Engineer: What surface does the binder cover on this bacterial DUF6036 domain-containing protein?

Analyst: A hydrophobic patch where a helix meets strands, bordered by charged residues and loops. The structures and binding outcomes here are all computer predictions, not measurements.

Engineer: The target is: MRRPVDPAAVTRLLEALGRHARGPGGVYLTGGATALLLGWRGSTNDVDIKLDPEPDGVFEAIAALKNELDVNIELASPDLFIPELSDWRERSTFVGQFGPLRVFHYDLRAQALAKVARGADRDVSDVRAMLARGLVSREELRAAFESMRPRIIRFPRLDEARFADALARVCALEELT

The starting minibinder, 63 residues long, is: SEAERFIEELERLLRQTRDPDVAAELRRMIADLRRNPSQPEDAGRSLEQRLRMLEYEVEAEGR

Predicted starting complex, target first:
């Protein structure tokens, strides 16, 4: 079993990716890696990322670093599971420069909505933490949901009515104190 | 179609891989694309990126 990932392990991974990259690129952190670095989780099992643009040599580096650092790195991002928001790049927040790589947190609205759609207990807990910390607002999530609504039909694991109901339920929950 | 292209590539990798975790992911992706062939109209760039990483991993099994 791989060891849980802590914030230092994410930083070491990003530094190593920067050293291996043979050109410029963008790395967008999602899921547990974002939760860890923004501080509402203490550890995660996976480091999920999206590459945009893709740095030269990055797949080779990811394969090597998964074993070298004993970290599960996956190419997974919200837009595999829910419709892409047209302004996701502008809404992504800069983390830092690691060699030729610029690193961001992927659009937090999209991250929260992907968690709402999945709807596991941990996902709901994550969205409540994001709302309580002011990282996203209920109004932002509702607006982003409405903007993606016509494209939900394209996603095989989504049902528009269930997604809308899940969002309404999460938005109705009282903030954590 | 774009979905058919993705499915052909994923099925090729599924026949090649010896890693059961990779095989499970490939089957999941194929099932999703068959259920809704329009997914690549929105998610095509991220699907392509994931496909290329899986391709690299499967090819590396043979080294």
């Amino acid at each position: 079993m791989r060891r849980p990932v802590d914030p230092a392990a994410v930083t070491r991974l990003l530094e190593a990716l920067g050293r291996h990259a043979r050109g410029p690129g963008g790395v967008y952190l999602t899921g547990g890696a974002t939760a860890l670095l923004l501080g509402w989780r203490g550890s995660t099992n996976d480091v999920d990322i999206k590459l945009d643009p893709e740095p030269d040599g990055v797949f080779e580096a990811i394969a090597a670093l998964k074993n070298e650092l004993d970290v599960n790195i996956e190419l997974a991002s919200p837009d595999l599971f829910i419709p892409e928001l047209s302004d996701w790049r502008e809404r992504s927040t800069f983390v830092g420069q690691f060699g030729p790589l610029r690193v961001f947190h992927y659009d937090l609205r999209a991250q929260a909505l992907a968690k709402v759609a999945r709807g596991a207990d941990r996902d709901v807990s994550d969205v409540r933490a994001m709302l309580a910390r002011g990282l996203v607002s209920r109004e932002e999530l509702r607006a982003a949901f409405e903007s993606m609504r016509p494209r939900i039909i394209r996603f095989p694991r989504l049902d528009e009515a269930r997604f809308a109901d899940a969002l309404a339920r999460v938005c109705a929950l009282e903030e954590l104190t | 179609s774009e979905a058919e292209r993705f499915i052909e590539e994923l099925e090729r990798l599924l026949r090649q891989t010896r890693d059961p975790d990779v095989a499970a992911e490939l089957r999941r992706m194929i099932a999703d694309l068959r259920r809704n062939p329009s997914q690549p109209e929105d998610a095509g760039r991220s699907l392509e990126q994931r496909l290329r990483m899986l391709e690299y991993e499967v090819e590396a099994e043979g080294r």

Trial 1 makes Q49Y and R50V in the binder. Q49 hydrogen-bonds to target E54 and the L51 backbone and rests against F59 and L75, while R50 touches target L80. Is predicted binding up, down or flat?

Analyst: Far down. No reliable bound arrangement emerges. Tyrosine may not fit the glutamine's site, though valine could also be responsible.

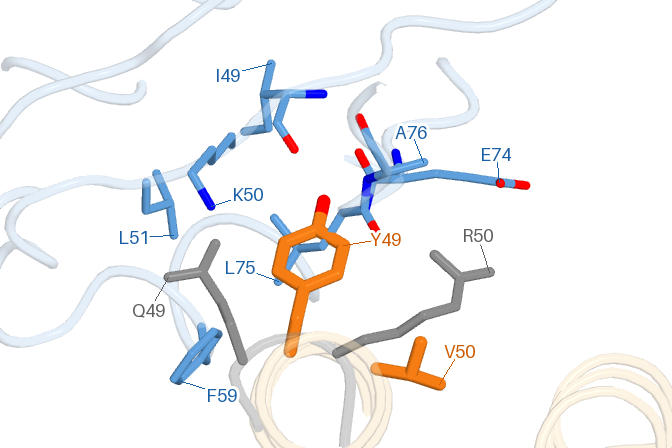
Q49Y and R50V on the earlier pose near target L51, F59 and L75, with old side chains gray, new ones orange and target residues blue. In every panel, a dashed line is a polar contact in that particular model; the text counts only contacts that most of the models share.

Engineer: Trial 2 tries D42E and Q49R. D42 forms salt bridges with target R151 and R154, and Q49 has the same hydrogen bonds. Is this predicted to be the better binder?

Analyst: No, predicted much worse, with no dependable placement. Both side chains lengthen, which may misalign their polar contacts.

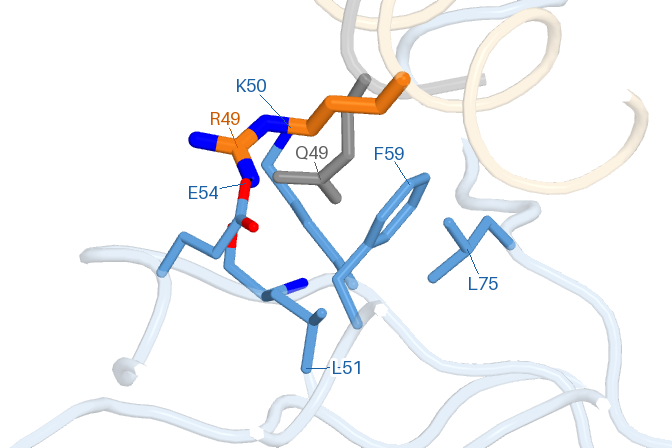
Q49R beside target L51, E54, F59 and L75.

Engineer: Trial 3 pairs R28M with Y56F. R28 only grazes target R157, while Y56 lies against target F59, E60 and A63. Does predicted affinity improve on the best design so far?

Analyst: No, it diminishes. M28 remains peripheral, F56 keeps only E60, and binder Q49 loses packing against target E54 and L75. Tyrosine's hydroxyl may help seat the ring at this partly polar edge.

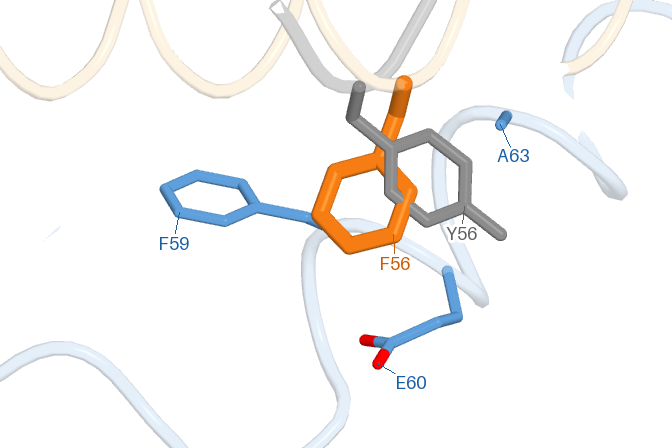
Y56F beside target F59, E60 and A63.

Engineer: Trial 4 makes R35S and Y56L, replacing that tyrosine again. R35 touches target P156 and sits near the like-charged R157. What's the likely effect?

Analyst: Likely a loss in binding. S35 keeps P156, but L56 retains only F59, and binder Q49 parts from target E54. Leucine probably covers too little of the target helix.

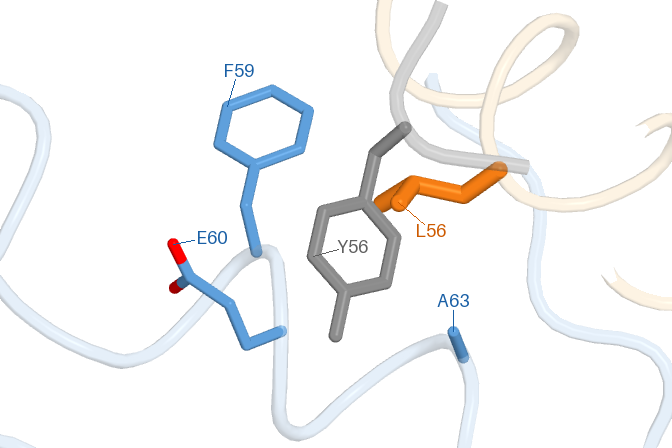
Y56L with target F59, E60 and A63.

Engineer: Trial 5 brings R45E and S46E. R45 sits near target R89, another positive charge. S46 hydrogen-bonds to target K50 and D79 and touches L80. Up, down or flat?

Analyst: Sharply down in the prediction, with no trustworthy complex. Glutamate at 46 would be close to the target's acidic D79 and E84, and repulsion may outweigh any relief at 45.

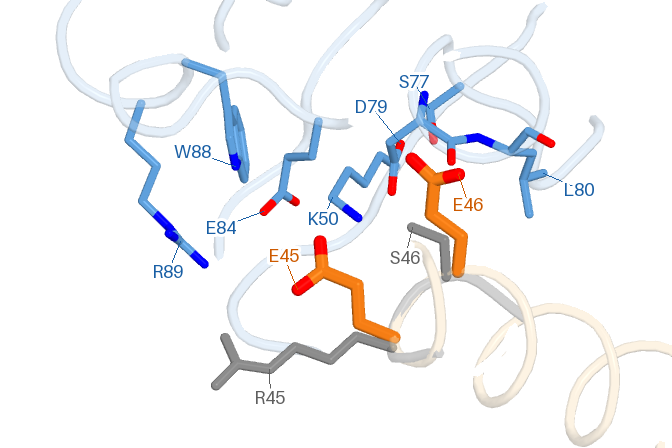
S46E and R45E on the earlier pose, near target K50, D79, E84 and R89.

Engineer: Trial 6 combines E25Q and M53F. E25 has no consistent partner, and M53 nestles among target F59, I62, A63 and L75. Is the variant predicted to bind better?

Analyst: Yes, predicted better, and both mutations carry forward in the best design so far. F53 contacts F59, I62 and L75, and Q25 reaches target E74. Binder D21 and R28 gain salt bridges to target R2 and E74, while some packing near target R154 and P156 goes. The ring may fill the hydrophobic patch better, and removing a negative charge may ease the approach to E74. The credit can't be divided.

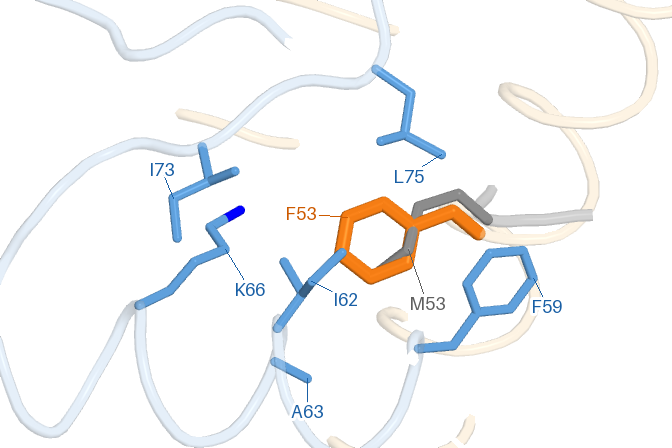
M53F among target F59, I62, A63 and L75.

Engineer: Trial 7 adds N36L and E41Q. N36 now touches target P156, and E41 has no regular contact. Is modelled affinity enhanced?

Analyst: No, diminished. Q41 stays unengaged, while L36 and binder D32 meet target F81. Leucine may draw this region away from P156 into a less useful position.

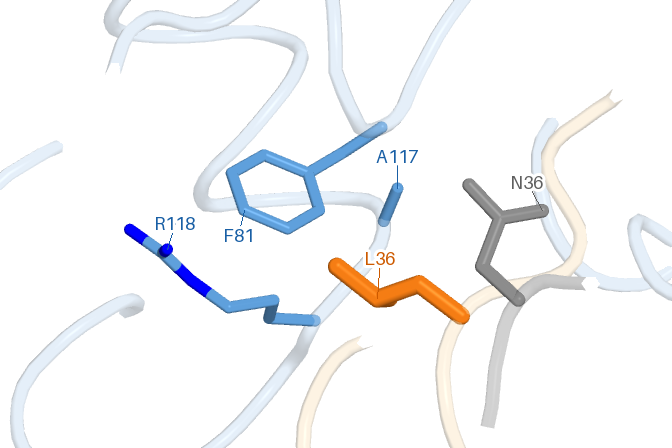
N36L near target F81, A117 and R118, with the old binder laid onto the new pose.

Engineer: Trial 8 makes D42Y and R52W. D42 now lies against target R154 and F155. R52 forms a salt bridge with target E54 and touches F59. What's the likely effect?

Analyst: Likely a large loss, with no convincing docking. Tryptophan cannot supply the salt bridge, and either bulky ring might crowd the interface.

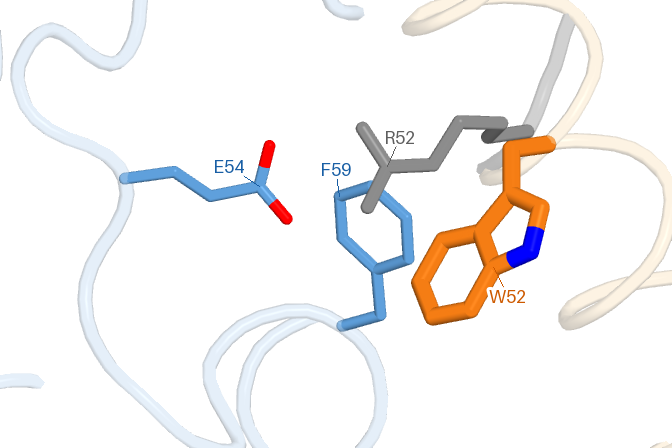
R52W on the earlier pose, beside target E54 and F59.

Engineer: Trial 9 tries F53M and E57Q. F53 occupies the patch at target F59, I62 and L75, and E57 pairs with target K66. Which way does predicted binding move?

Analyst: Far down, without a reliable pose. The starting design docks with methionine at 53, so losing the charge at 57 plausibly contributes.

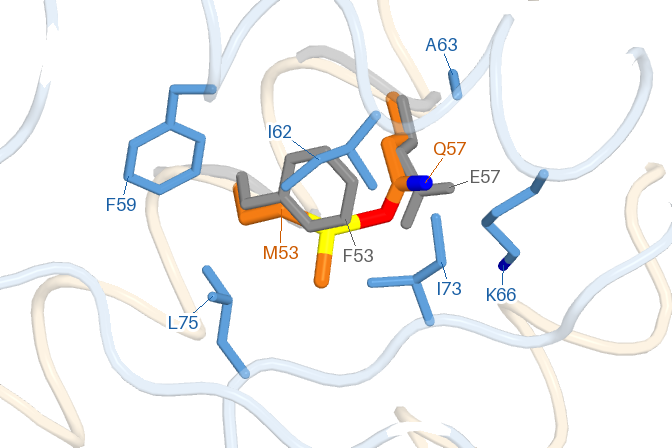
F53M and E57Q near target F59, I62, K66 and L75.

Engineer: Trial 10 has S38W and R52M. S38 hydrogen-bonds to the backbone of target R154, and R52 pairs with target E54. Is this the better predicted binder?

Analyst: No, much worse. W38 only brushes R154, and M52 keeps F59 without the salt bridge. Binder R50 also loses its hydrogen bond to the target L75 backbone. Greasy side chains seem poor substitutes for these polar links.

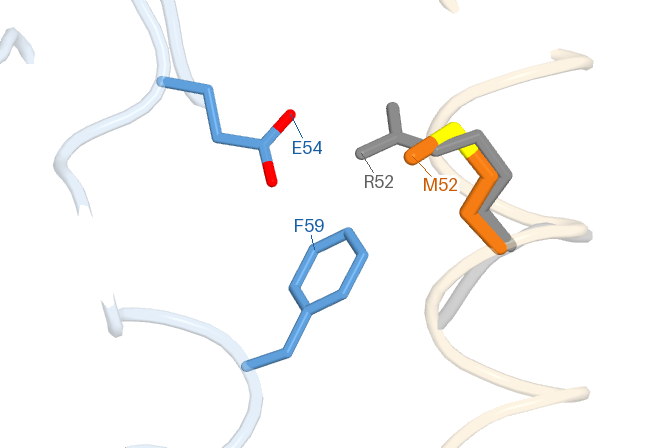
R52M beside target E54 and F59.

Engineer: Trial 11 makes D19Q and Y56E. D19 has no stable partner, and Y56 covers target F59, E60 and A63. Does computed affinity rise?

Analyst: No, it falls greatly. Q19 finds no partner either, and E56 hardly reaches those three residues. Losing the ring and putting an acid beside target E60 probably both hurt.

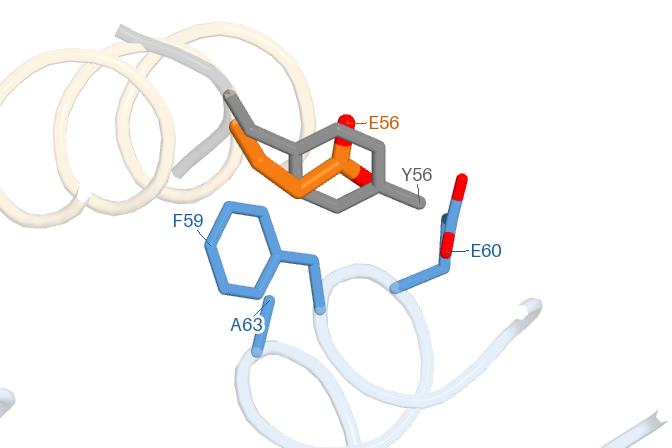
Y56E facing target F59, E60 and A63.

Engineer: Trial 12 pairs Q25N with R52M. Q25 rests on target E74, and R52 on target E54 and F59. What's the likely effect?

Analyst: Likely a large loss, and the binder finds no clear placement. Both R52M variants fare badly, which points toward the E54 salt bridge, although the shorter asparagine may also fall short of E74.

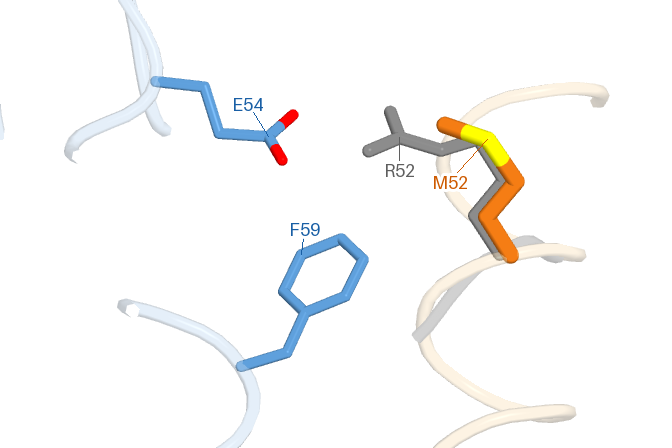
R52M laid onto the earlier pose, with target E54 and F59.

Engineer: Trial 13 uses E41Q and S46G. E41 lacks a steady partner, while S46 bonds to target K50 and D79 and touches L80. Up, down or flat?

Analyst: Predicted down. Q41 remains free, and G46 scarcely meets those residues. Glycine removes the hydrogen-bonding side chain and may loosen the binder's helix.

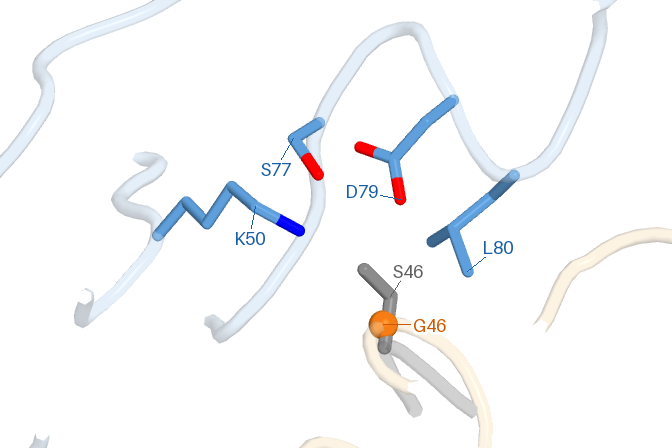
S46G near target K50, D79 and L80.

Engineer: Trial 14 makes R45M and E57H. R45 is near target R89, and E57 forms its salt bridge with target K66. Is it predicted to bind better?

Analyst: No, far worse. M45 has no lasting contact, and H57 touches target A63 instead of K66. As with E57Q, the missing negative charge is a plausible cause.

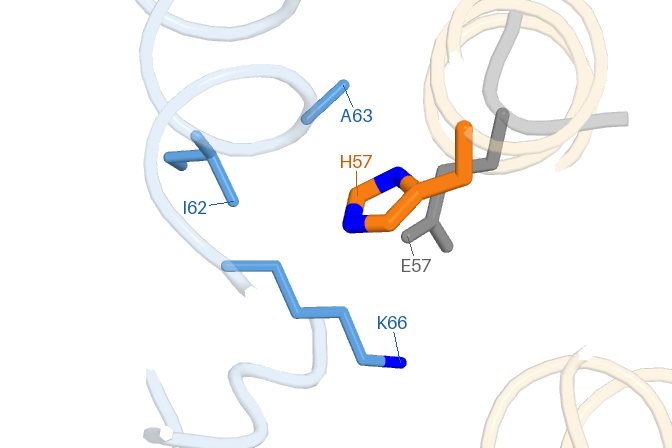
E57H near target I62, A63 and K66.

Engineer: Trial 15 tries A43V and Q49W. A43 touches target L80. Q49 bonds to target E54 and the L51 backbone, beside F59 and L75. Is predicted affinity enhanced?

Analyst: No, severely diminished, with no credible bound arrangement. Tryptophan may be too bulky here, and valine is also less suited to a helix than alanine.

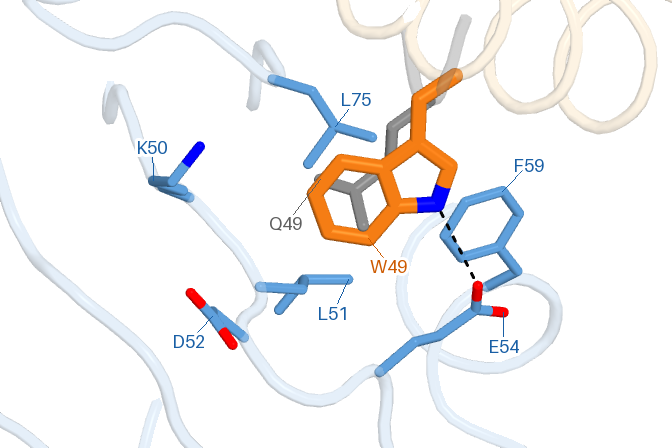
Q49W among target L51, E54, F59 and L75.

Engineer: Trial 16 combines D32L and Q49I. D32 forms a salt bridge with target R157, and Q49 holds those same contacts. What's the likely effect?

Analyst: Likely a large loss. L32 moves to target F81, and I49 keeps only F59. Neither can make the polar bonds it replaces. Across the substitutions at 49, glutamine's slim shape and amide appear hard to match.

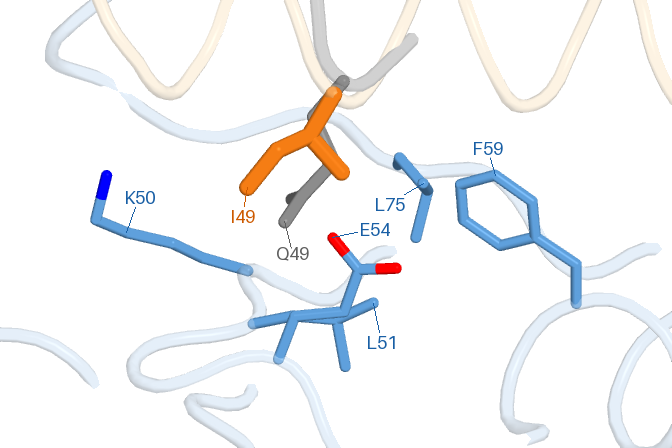
Q49I with target L51, E54, F59 and L75.

Engineer: Trial 17 makes E41D and F53A. E41 has no consistent contact, and F53 sits against target F59, I62 and L75. Up, down or flat in the prediction?

Analyst: Far down. D41 stays unengaged, and A53 touches F59 and L75 but misses I62. Alanine probably leaves the hydrophobic patch underfilled.

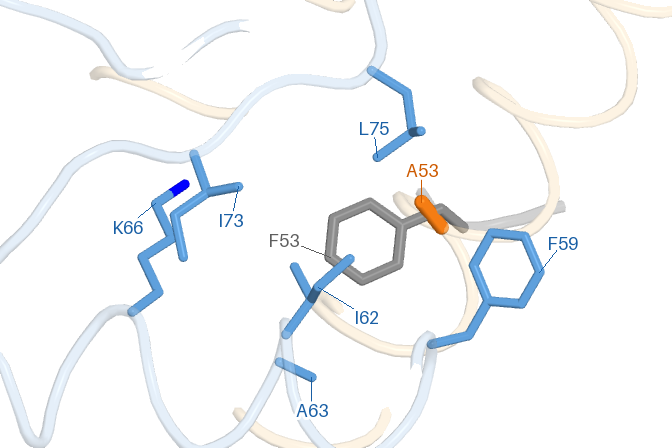
F53A among target F59, I62 and L75.

Engineer: Trial 18 has Q39L and R50H. Q39 hydrogen-bonds to the target L80 backbone. R50 bonds to the target L75 backbone and lies along L75 and L80. Is this predicted to be the better binder?

Analyst: No, predicted worse. L39 touches L80 without the hydrogen bond, and H50 keeps its L75 contacts but loses L80. Arginine's length may be what lets it span both leucines.

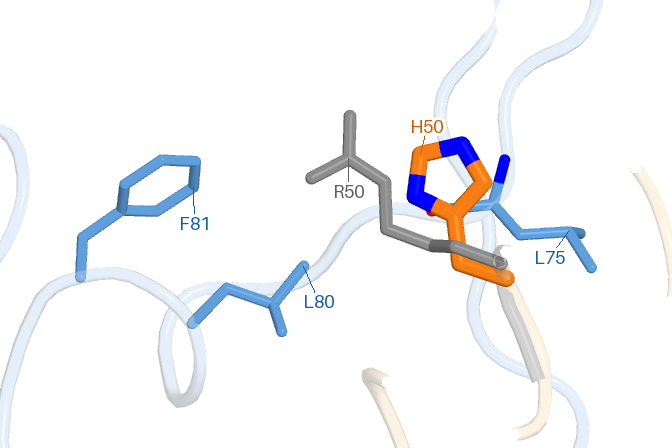
R50H near target L75, L80 and F81.

Engineer: Trial 19 makes N36Y and S46K. N36 touches target P156, and S46 bonds to target K50 and D79 beside L80. Does predicted affinity exceed the best design so far?

Analyst: Yes, it is enhanced, and both mutations are kept. Y36 lies against P156 and R157. K46 forms salt bridges with target D79 and E84, bonds to the D79 backbone and retains L80, which may outweigh its closeness to the positive K50. Binder D19 gains salt bridges to target R2 and K66, and F53 reaches target I73, though Q49 loses target L51 and Y56 loses target A63. Either mutation could drive the gain.

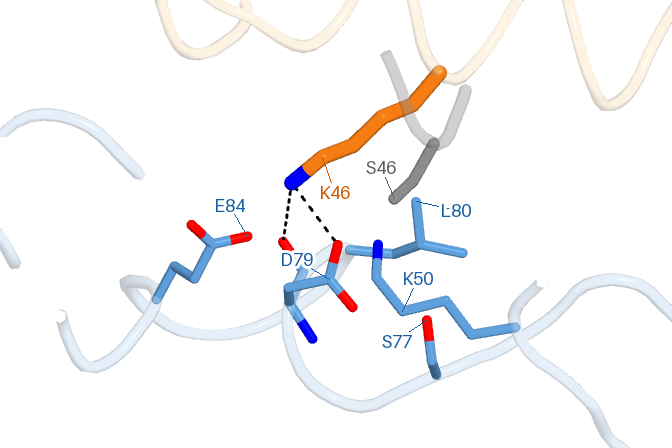
S46K among target K50, D79, L80 and E84.

Engineer: Which design comes out best overall?

Analyst: That one, carrying E25Q, N36Y, S46K and M53F. It is predicted to bind far better than the start, with a confidently modelled interface. Its sequence is: SEAERFIEELERLLRQTRDPDVAAQLRRMIADLRRYPSQPEDAGRKLEQRLRFLEYEVEAEGR

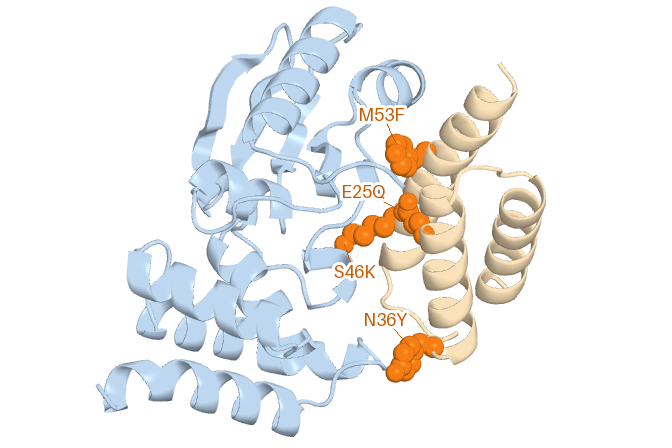
The final complex, with the target pale blue, the binder pale orange and the side chains that differ from the start as orange spheres.

Engineer: So what does this target want from a binder?

Analyst: Mutations come in pairs, so individual preferences are inferences. The predictions favor a large hydrophobic residue at binder position 53, phenylalanine in the best design, against target F59, I62, I73 and L75. Beside it they favor tyrosine at 56, glutamine at 49 bonding to target E54, and arginine at 50 spanning target L75 and L80.

Around that core they favor complementary charges: binder R52 for target E54, E57 for K66, K46 for D79 and E84, and D32 for R157. At the edges, the best design has neutral Q25 by target E74 and aromatic Y36 on target P156 and R157.

They disfavor acids at 46 or 56, tiny side chains at 46 or 53, replacing the glutamine at 49, and trading the salt bridges at 32, 52 or 57 for uncharged side chains.